# Reading side-chain substitutions in a nanobody against Pcc1

The target was transcription factor Pcc1, a small protein from Thermoproteus. The site addressed by the binder, a 117-residue nanobody (VHH), consisted mainly of two helices and an adjoining loop.

Target sequence: MLKISFEIERREVAEAVFKTLEREVVFPRGRIKVLADGDRLKIVAFASDISSARSLSNTILRALYIIRGVEELP

Starting nanobody: QLQLVESGGGLVQAGGSLRLSCTASGSTDVMGWFRQGPGKEREFVASIAWSGSSKYYVDSVKGRFTISRDNAKNTLYLQMNSLKSEDTAVYYCAAFGLSQNILVKHWGKGTRVTVSS

A model of the two together, with the target as the first chain:
């Protein structure tokens, strides 16, 4: 089992998106956990193999990219 | 580029209902609703994952609002019941974790909901 951690600033949009993904039971090839600690948000991906780890990581990074764009829009 | 078009807003009396729609030009992992009331910052309302069963709501709308999606139509819905004056806002949809290589760079125009007492 592979475990990948992302640690980010705890902001409303990011917390909502990742908590929604955490609840997704049909999320492909693994799952994530969301841990809030003060003003930090930790996103932990659990994957059974490297291919699944790449897929989960790409989903998380794409979500972060879009979240940043949403937060920067007027 | 992913396009999101909101609709369904209007003027409604307190206690009434409205159903908002948002049509996406492609598939998405997470979709959600945000709103911006007069003189307020944009705030999260509700979000939903691809399966349609994983949902998350801000506390102030729990029990009154229901988020849902129709993946065949790439459409997101927000059923708003028991509306209050505090729900008056422009409502925006957003999409996250896209499977397509499309960059979302802007909010849509939104759809205005006005709740009169």
């Amino acid at each position: 089992m592979l475990k990948i951690s992302f640690e980010i600033e705890r902001r409303e949009v990011a917390e909502a998106v990742f908590k929604t993904l955490e609840r997704e039971v049909v999320f492909p090839r693994g799952r994530i956990k969301v841990l809030a600690d003060g003003d930090r948000l930790k996103i932990v991906a659990f994957a059974s193999d490297i291919s699944s780890a790449r897929s989960l990581s790409n989903t998380i990074l794409r979500a972060l990219y879009i979240i940043r764009g949403v937060e920067e829009l007027p | 580029q992913l396009q999101l078009v909101e609709s369904g807003g209007g003027l409604v009396q307190a206690g009434g209902s409205l159903r908002l729609s948002c049509t996406a030009s492609g598939s998405t992992d997470v979709m959600g609703w945000f709103r911006q009331g007069p003189g307020k910052e944009r705030e999260f309302v509700a979000s939903i994952a691809w399966s349609g069963s994983s949902k998350y709501y801000v506390d102030s709308v729990k029990g009154r609002f229901t988020i849902s999606r129709d993946n065949a139509k790439n459409t997101l819905y927000l059923q708003m019941n028991s509306l209050k004056s505090e729900d008056t806002a422009v409502y925006y949809c957003a999409a996250f974790g896209l499977s397509q290589n499309i960059l979302v760079k802007h909010w849509g125009k939104g759809t205005r909901v006005t709740v009169s007492s």

Nothing here was measured experimentally: all structures and binding effects were computational predictions. Residues are numbered sequentially along each chain, rather than by an antibody convention.

In the starting model, the nanobody's Phe44, Ser47 and Tyr56 lay along the target helix running from Glu12 to Arg23. Its Ala49, Ser51 and Ser54 gathered around target Glu24 in the loop, while its Phe96, Leu103 and Trp107 met the second helix, around target Tyr65 to Val70. Each round made one substitution in the template, meaning the best design so far, and compared the variant with it.

## Round 1: Phe96→Tyr

Grafting Phe96→Tyr onto the template greatly loosened its predicted grip on the target. Phe96 had nestled against target Val17, Ile66, Ile67 and Val70, a nonpolar patch spanning both helices, and the variant could not be placed reliably. Tyrosine adds only a hydroxyl, but burying that group without a hydrogen-bond partner was probably costly.

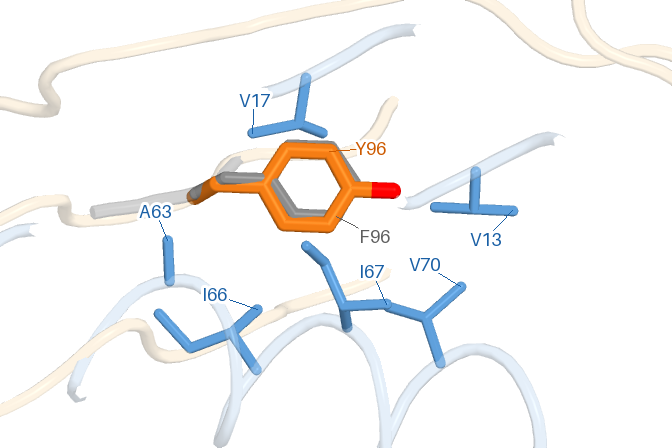
Phe96→Tyr laid onto the template's pose near target Val17, Ile66, Ile67 and Val70, with the old side chain gray, the new one orange and target residues blue. Dashes in these pictures mark polar contacts in a single prediction; the description keeps to bonds found in a majority of the models.

## Round 2: Ala49→Gly

Variant Ala49→Gly, assessed against the target, showed a loss in predicted affinity. Ala49 had rested against target Glu24, whereas the glycine variant had no dependable binding position. Deleting the methyl group may have both removed that packing and loosened the backbone, so alanine stayed.

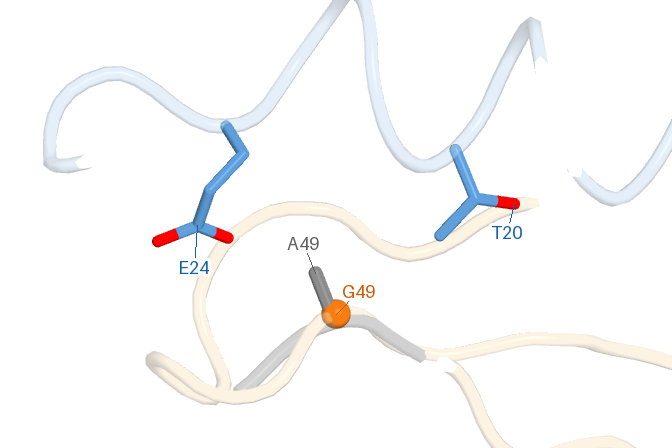
Ala49→Gly overlaid on the template's pose, beside target Thr20 and Glu24.

## Round 3: Lys105→Asp

The modelled grip of the Lys105→Asp variant loosened sharply. Lys105 had only grazed target Leu73, too little contact to explain why the variant's placement became uncertain. One possibility is that aspartate held its charge close to a largely nonpolar surface, where the longer lysine could reach out to water.

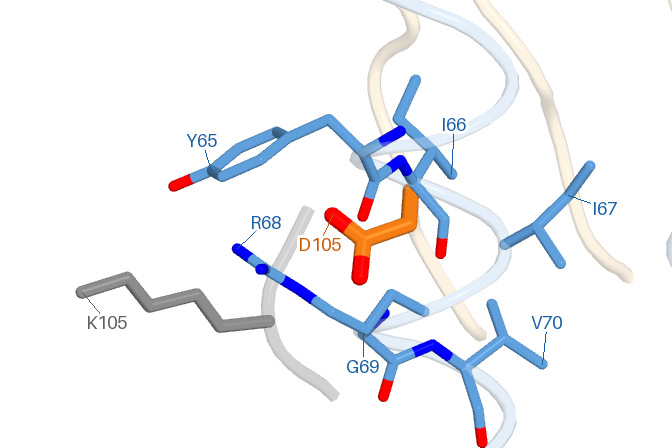
Lys105→Asp overlaid on the template's pose, with the target stretch from Tyr65 to Val70.

## Round 4: Asp29→Gly

The Asp29→Gly variant's predicted binding fell far below the template's. Asp29 had made no lasting contact with the target, and the variant gave no trustworthy complex, so contacts did not explain the result. Glycine may have made the nanobody's own loop too flexible. The starting design remained the template.

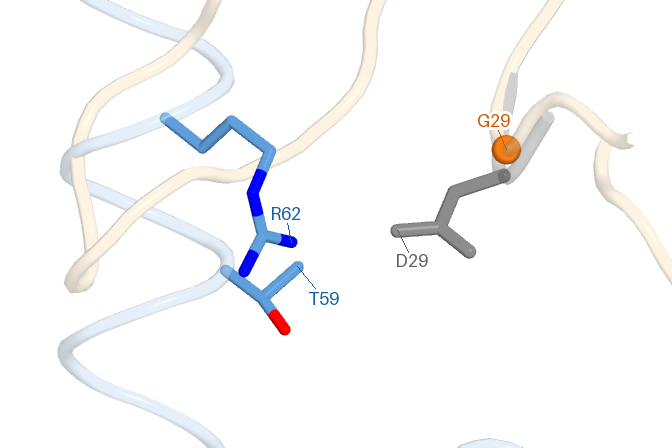
Asp29→Gly overlaid on the template's pose, with target Thr59 and Arg62.

## Round 5: Ser54→Gly

The Ser54→Gly mutant was expected to bind more avidly than the template. Ser54 had packed against target Arg23 and Glu24, hydrogen-bonding to their backbones and to the Glu24 side chain. Gly54 made only a hydrogen bond from its own backbone to Glu24, but its neighbours gained contacts. The nanobody's Trp50 bonded to the backbone of target Val26, and its Ser51 added a backbone hydrogen bond to Glu24 and packing against Val26.

Glycine takes little room and permits unusual backbone angles, which plausibly let the whole loop settle against the target. This variant became the template.

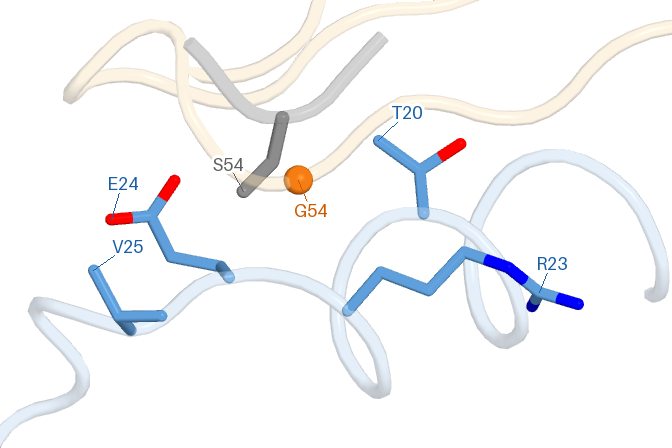
Ser54→Gly beside target Arg23, Glu24 and Val25.

## Round 6: Gly54→Gln

With Gly54→Gln engineered into it, the nanobody was predicted to be a much looser partner. Gly54 had offered its backbone to target Glu24, and no convincing arrangement emerged with glutamine. Although an amide can form hydrogen bonds, the long side chain probably undid the fit that glycine allowed.

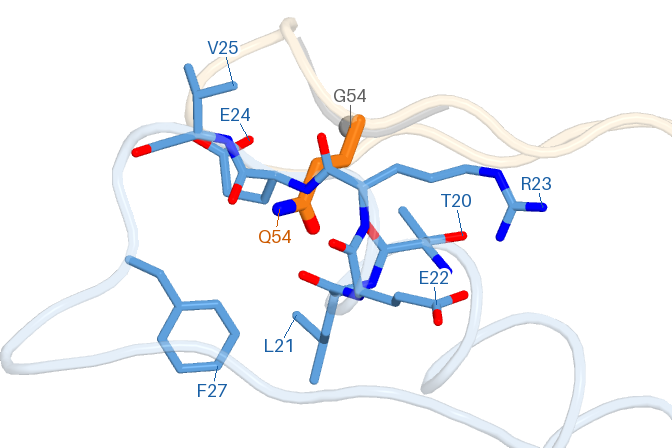
Gly54→Gln overlaid on the template's pose, near target Arg23, Glu24, Val25 and Phe27.

## Round 7: Tyr56→Lys

Introducing Tyr56→Lys into the template severely weakened its computed hold on the target. Tyr56 had lain across target Ala16, Lys19 and Arg23, and the lysine variant found no secure position. An aromatic ring can pack on the hydrocarbon stems of basic residues, whereas lysine likely lost that broad contact and brought a repelling positive charge.

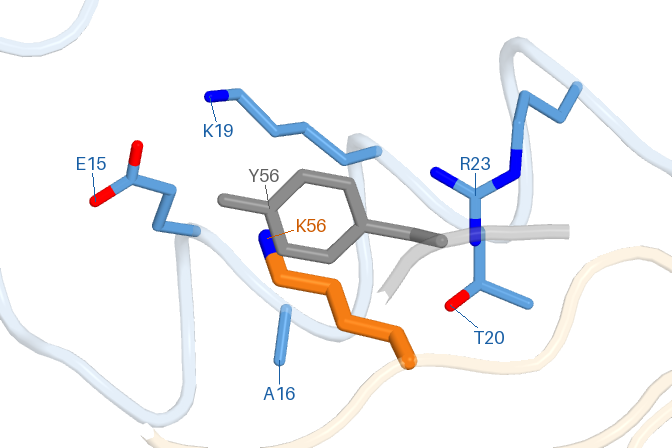
Tyr56→Lys beside target Ala16, Lys19 and Arg23.

## Round 8: Gly54→Asn

Variant Gly54→Asn showed a large loss in computed affinity. The template's backbone bond to target Glu24 gave way to an ill-defined complex. Asparagine often stands in for glycine in turns, so this result suggested that space mattered here, perhaps alongside backbone geometry.

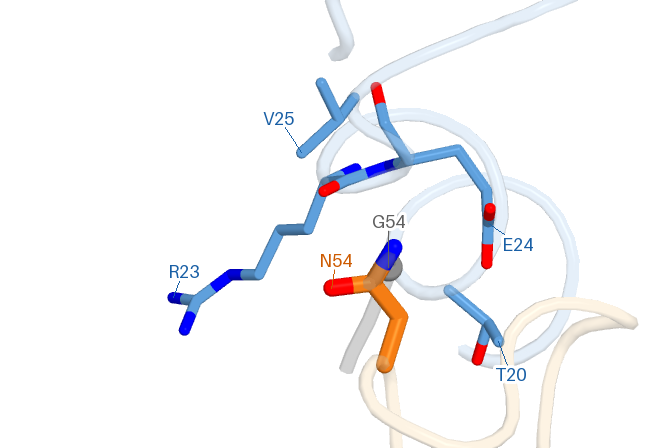
Gly54→Asn beside target Arg23, Glu24 and Val25.

## Round 9: Ser51→Val

The predicted grip of the Ser51→Val variant slackened greatly. Ser51 had hydrogen-bonded to target Glu24 through both backbone and side chain while touching target Val26. With valine, the interface could not be modelled with confidence. Losing the hydroxyl and adding branched, nonpolar bulk beside a carboxylate was a likely cause.

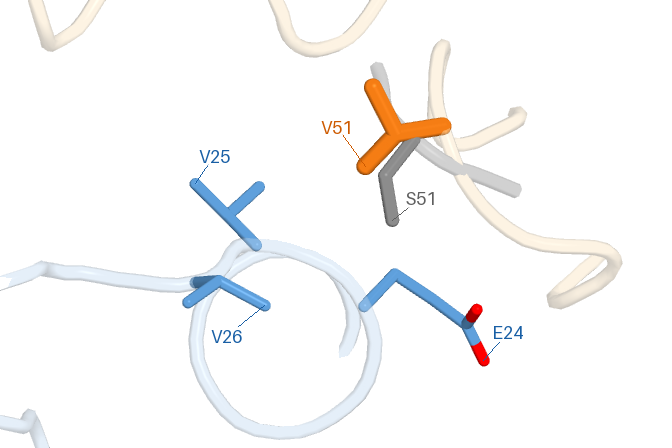
Ser51→Val beside target Glu24, Val25 and Val26.

## Round 10: Phe96→Ser

The Phe96→Ser variant underperformed the template by a wide margin in predicted binding. In this template, Phe96 leaned on target Val13 and Val17, and its replacement left the nanobody's position unresolved. Small, polar serine presumably could not cover those hydrophobic side chains.

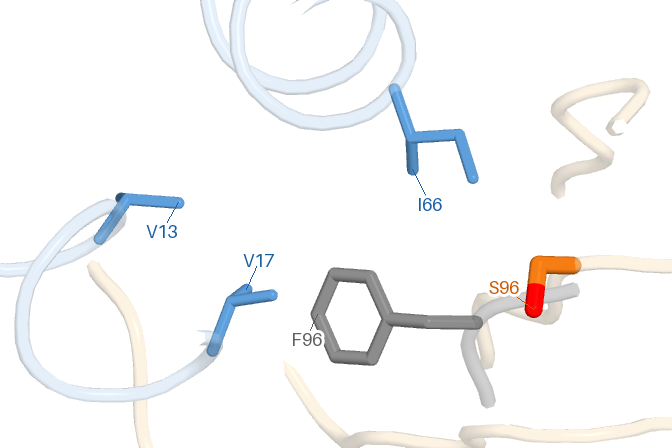
Phe96→Ser with target Val13, Val17 and Ile66.

## Round 11: Ile48→Phe

The Ile48→Phe mutant was predicted to bind far less avidly than the template. Ile48 had merely brushed target Thr20, so direct contact hardly accounted for the lack of a reliable complex. The larger ring may have disturbed the nanobody's own packing and shifted its neighbours Ser47 and Ala49.

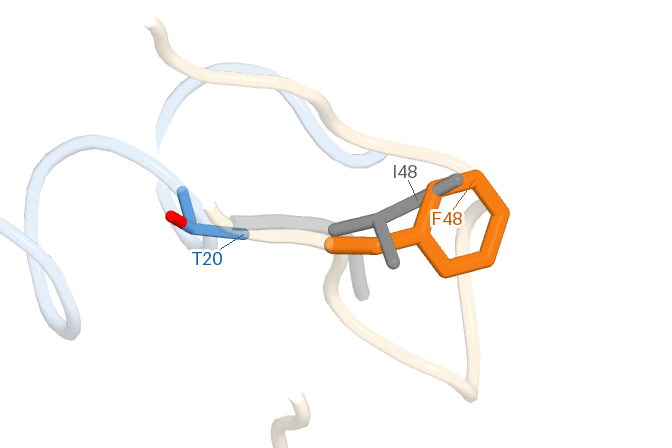
Ile48→Phe overlaid on the template's pose, with target Thr20.

## Round 12: Lys55→Gln

Once Lys55→Gln was built in, the nanobody became a far looser partner in the prediction. Lys55 had made only glancing contact with target Arg23, and the variant had no clear placement. Removing a positive charge near an arginine might have seemed helpful, and the contacts left the loss unexplained.

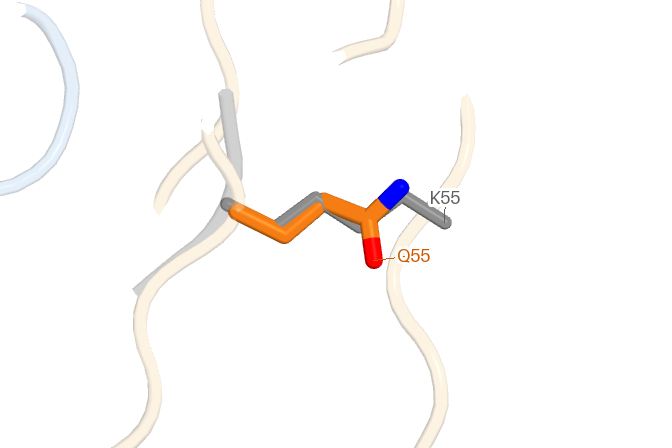
Lys55→Gln overlaid on the template's pose, with no target residue near enough to be drawn.

## Round 13: Ser53→Asn

Placing Ser53→Asn on the template loosened its modelled grip. Ser53 had hydrogen-bonded to target Glu24 and to the backbone of target Val25, against which it also packed. Asn53 only skimmed target Arg23 and Glu24.

The effect spread along the nanobody's loop: Trp50 lost its bond to the backbone of target Val26 and its packing on target Phe27, and Ser51 no longer packed on Val26. The larger side chain seemed to have pushed the two loops apart. The template still carried Ser54→Gly alone.

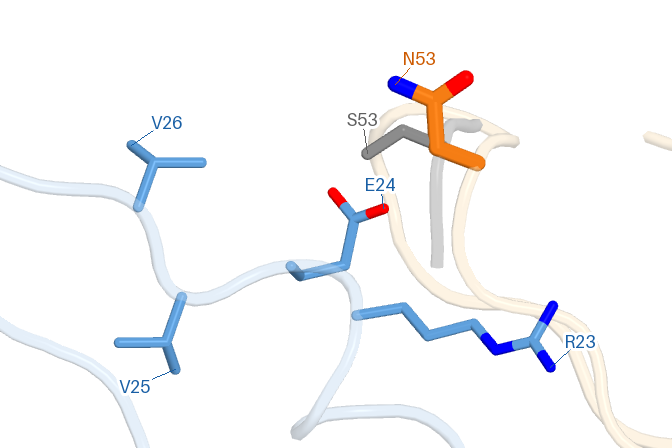
Ser53→Asn beside target Arg23, Glu24, Val25 and Val26.

## Round 14: Gly97→Phe

Variant Gly97→Phe, modelled against the target, showed a steep drop in predicted affinity. Gly97 had scarcely reached target Ile66, and the variant yielded no credible interface to interpret. A bulky ring may have distorted the nanobody's loop between Phe96 and Leu98.

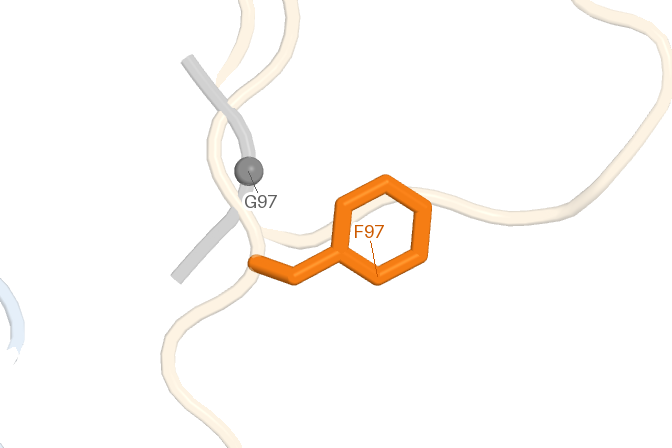
Gly97→Phe, with no target residue close enough to appear.

## Round 15: Gly54→Ala

The computed grip of the Gly54→Ala variant weakened drastically. Where Gly54 had bonded through its backbone to target Glu24, alanine left the binding arrangement in doubt. Even a methyl group appeared to be too much. With serine, glutamine and asparagine also trailing glycine, the simplest inference was that this turn fitted best without a side chain.

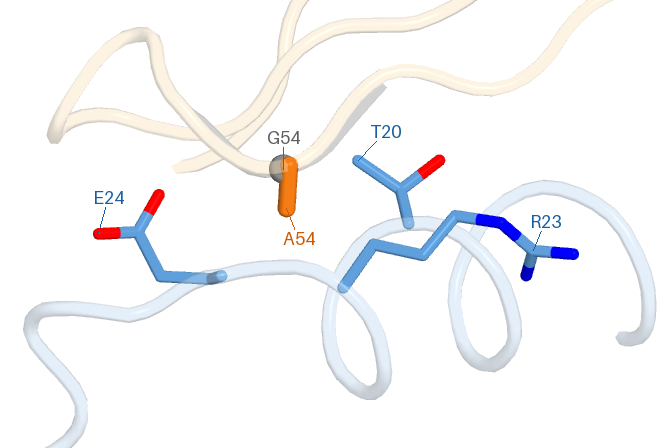
Gly54→Ala overlaid on the template's pose, near target Thr20, Arg23 and Glu24.

## Round 16: Phe96→His

The Phe96→His variant's predicted binding lagged far behind the template's. The phenyl ring had covered target Val13 and Val17, and no firm placement was found with histidine, which is aromatic but smaller and more polar. Taken with tyrosine and serine, it suggested that this patch preferred a large, wholly nonpolar side chain.

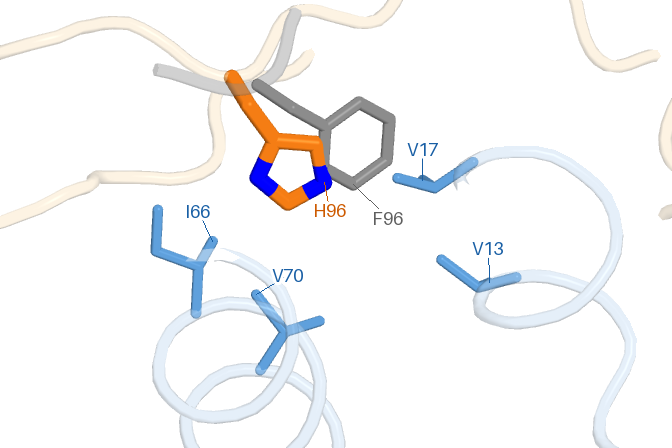
Phe96→His with target Val13, Val17, Ile66 and Val70.

## Round 17: Lys105→Met

The Lys105→Met mutant was expected to bind much more avidly than the template. Lys105 had no persistent target contact in this template, whereas Met105 packed against target Ile66 and Val70. The nanobody's Leu98 and Leu103 also gained packing on target Arg62.

Methionine has much of lysine's length and flexibility without its charge, so it could probably lie on the hydrophobic helix face at little cost in lost hydration. That reading also fitted the poor showing of short, charged aspartate. The substitution joined Gly54 in the template.

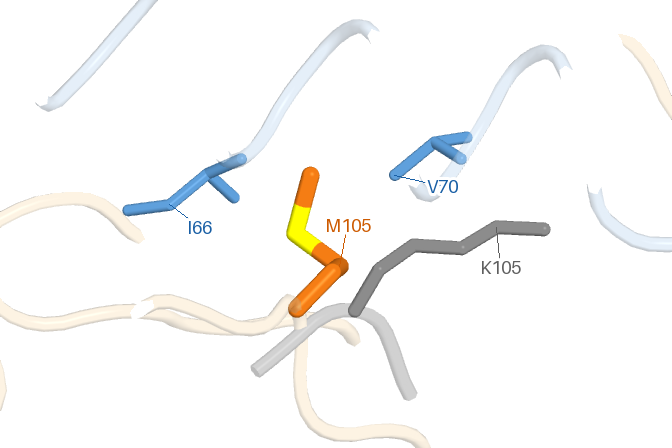
Lys105→Met beside target Ile66 and Val70.

## Round 18: Ser47→Ile

Engineering Ser47→Ile into the new template made it a much looser predicted partner. Ser47 had both touched and hydrogen-bonded to target Thr20, and the isoleucine variant could not be positioned with any certainty. Isoleucine lacks the hydroxyl and probably crowded a close, polar contact, so serine was kept.

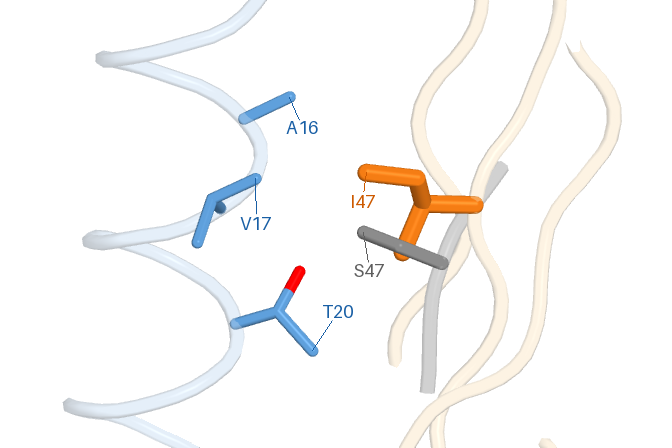
Ser47→Ile beside target Ala16, Val17 and Thr20.

## The resulting design: Ser54→Gly with Lys105→Met

The best design carried Ser54→Gly and Lys105→Met. It was predicted to bind far better than the starting nanobody, and its interface was modelled with confidence.

Final nanobody: QLQLVESGGGLVQAGGSLRLSCTASGSTDVMGWFRQGPGKEREFVASIAWSGSGKYYVDSVKGRFTISRDNAKNTLYLQMNSLKSEDTAVYYCAAFGLSQNILVMHWGKGTRVTVSS

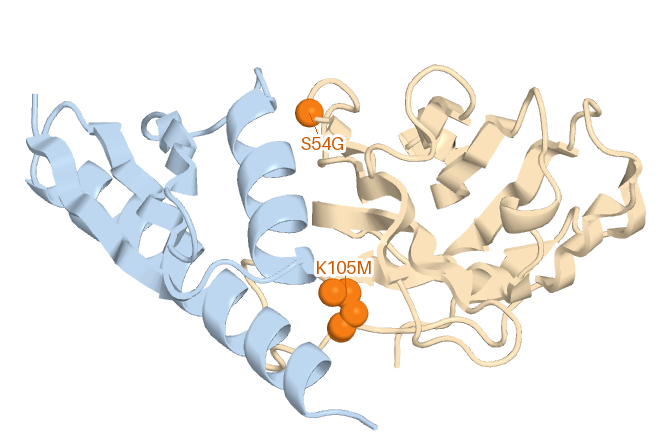
The whole final complex, with the target pale blue, the nanobody pale orange and the changes from the start, Ser54→Gly and Lys105→Met, as orange spheres.

## What Pcc1 wanted from a binder

On the helices, the predictions favored nonpolar side chains over nonpolar surface: phenylalanine at nanobody position 96 against target Val17 and Ile66, and methionine at 105 against target Ile66 and Val70. The nanobody's Phe34, Phe44, Leu98, Leu103 and Trp107 extended the packing, though none was varied. Along the first helix, the predictions also favored a small hydroxyl at nanobody position 47 for target Thr20, and tyrosine at 56 across target Lys19 and Arg23.

At the target loop from Glu24 to Phe27, they favored small residues and hydrogen bonds. The nanobody did best with alanine at 49, serines at 51 and 53, and glycine at 54, an arrangement in which its Trp50 reached the backbone of target Val26.

The changes to avoid, by these predictions, were any side chain at nanobody position 54, added bulk at 47, 48, 51, 53 or 97, polarity at 96, charge at 105 and positive charge at 56. Nor was sparse contact a sign that a position was free to change: the predictions strongly preferred the nanobody's Asp29 and Lys55 to the replacements tried.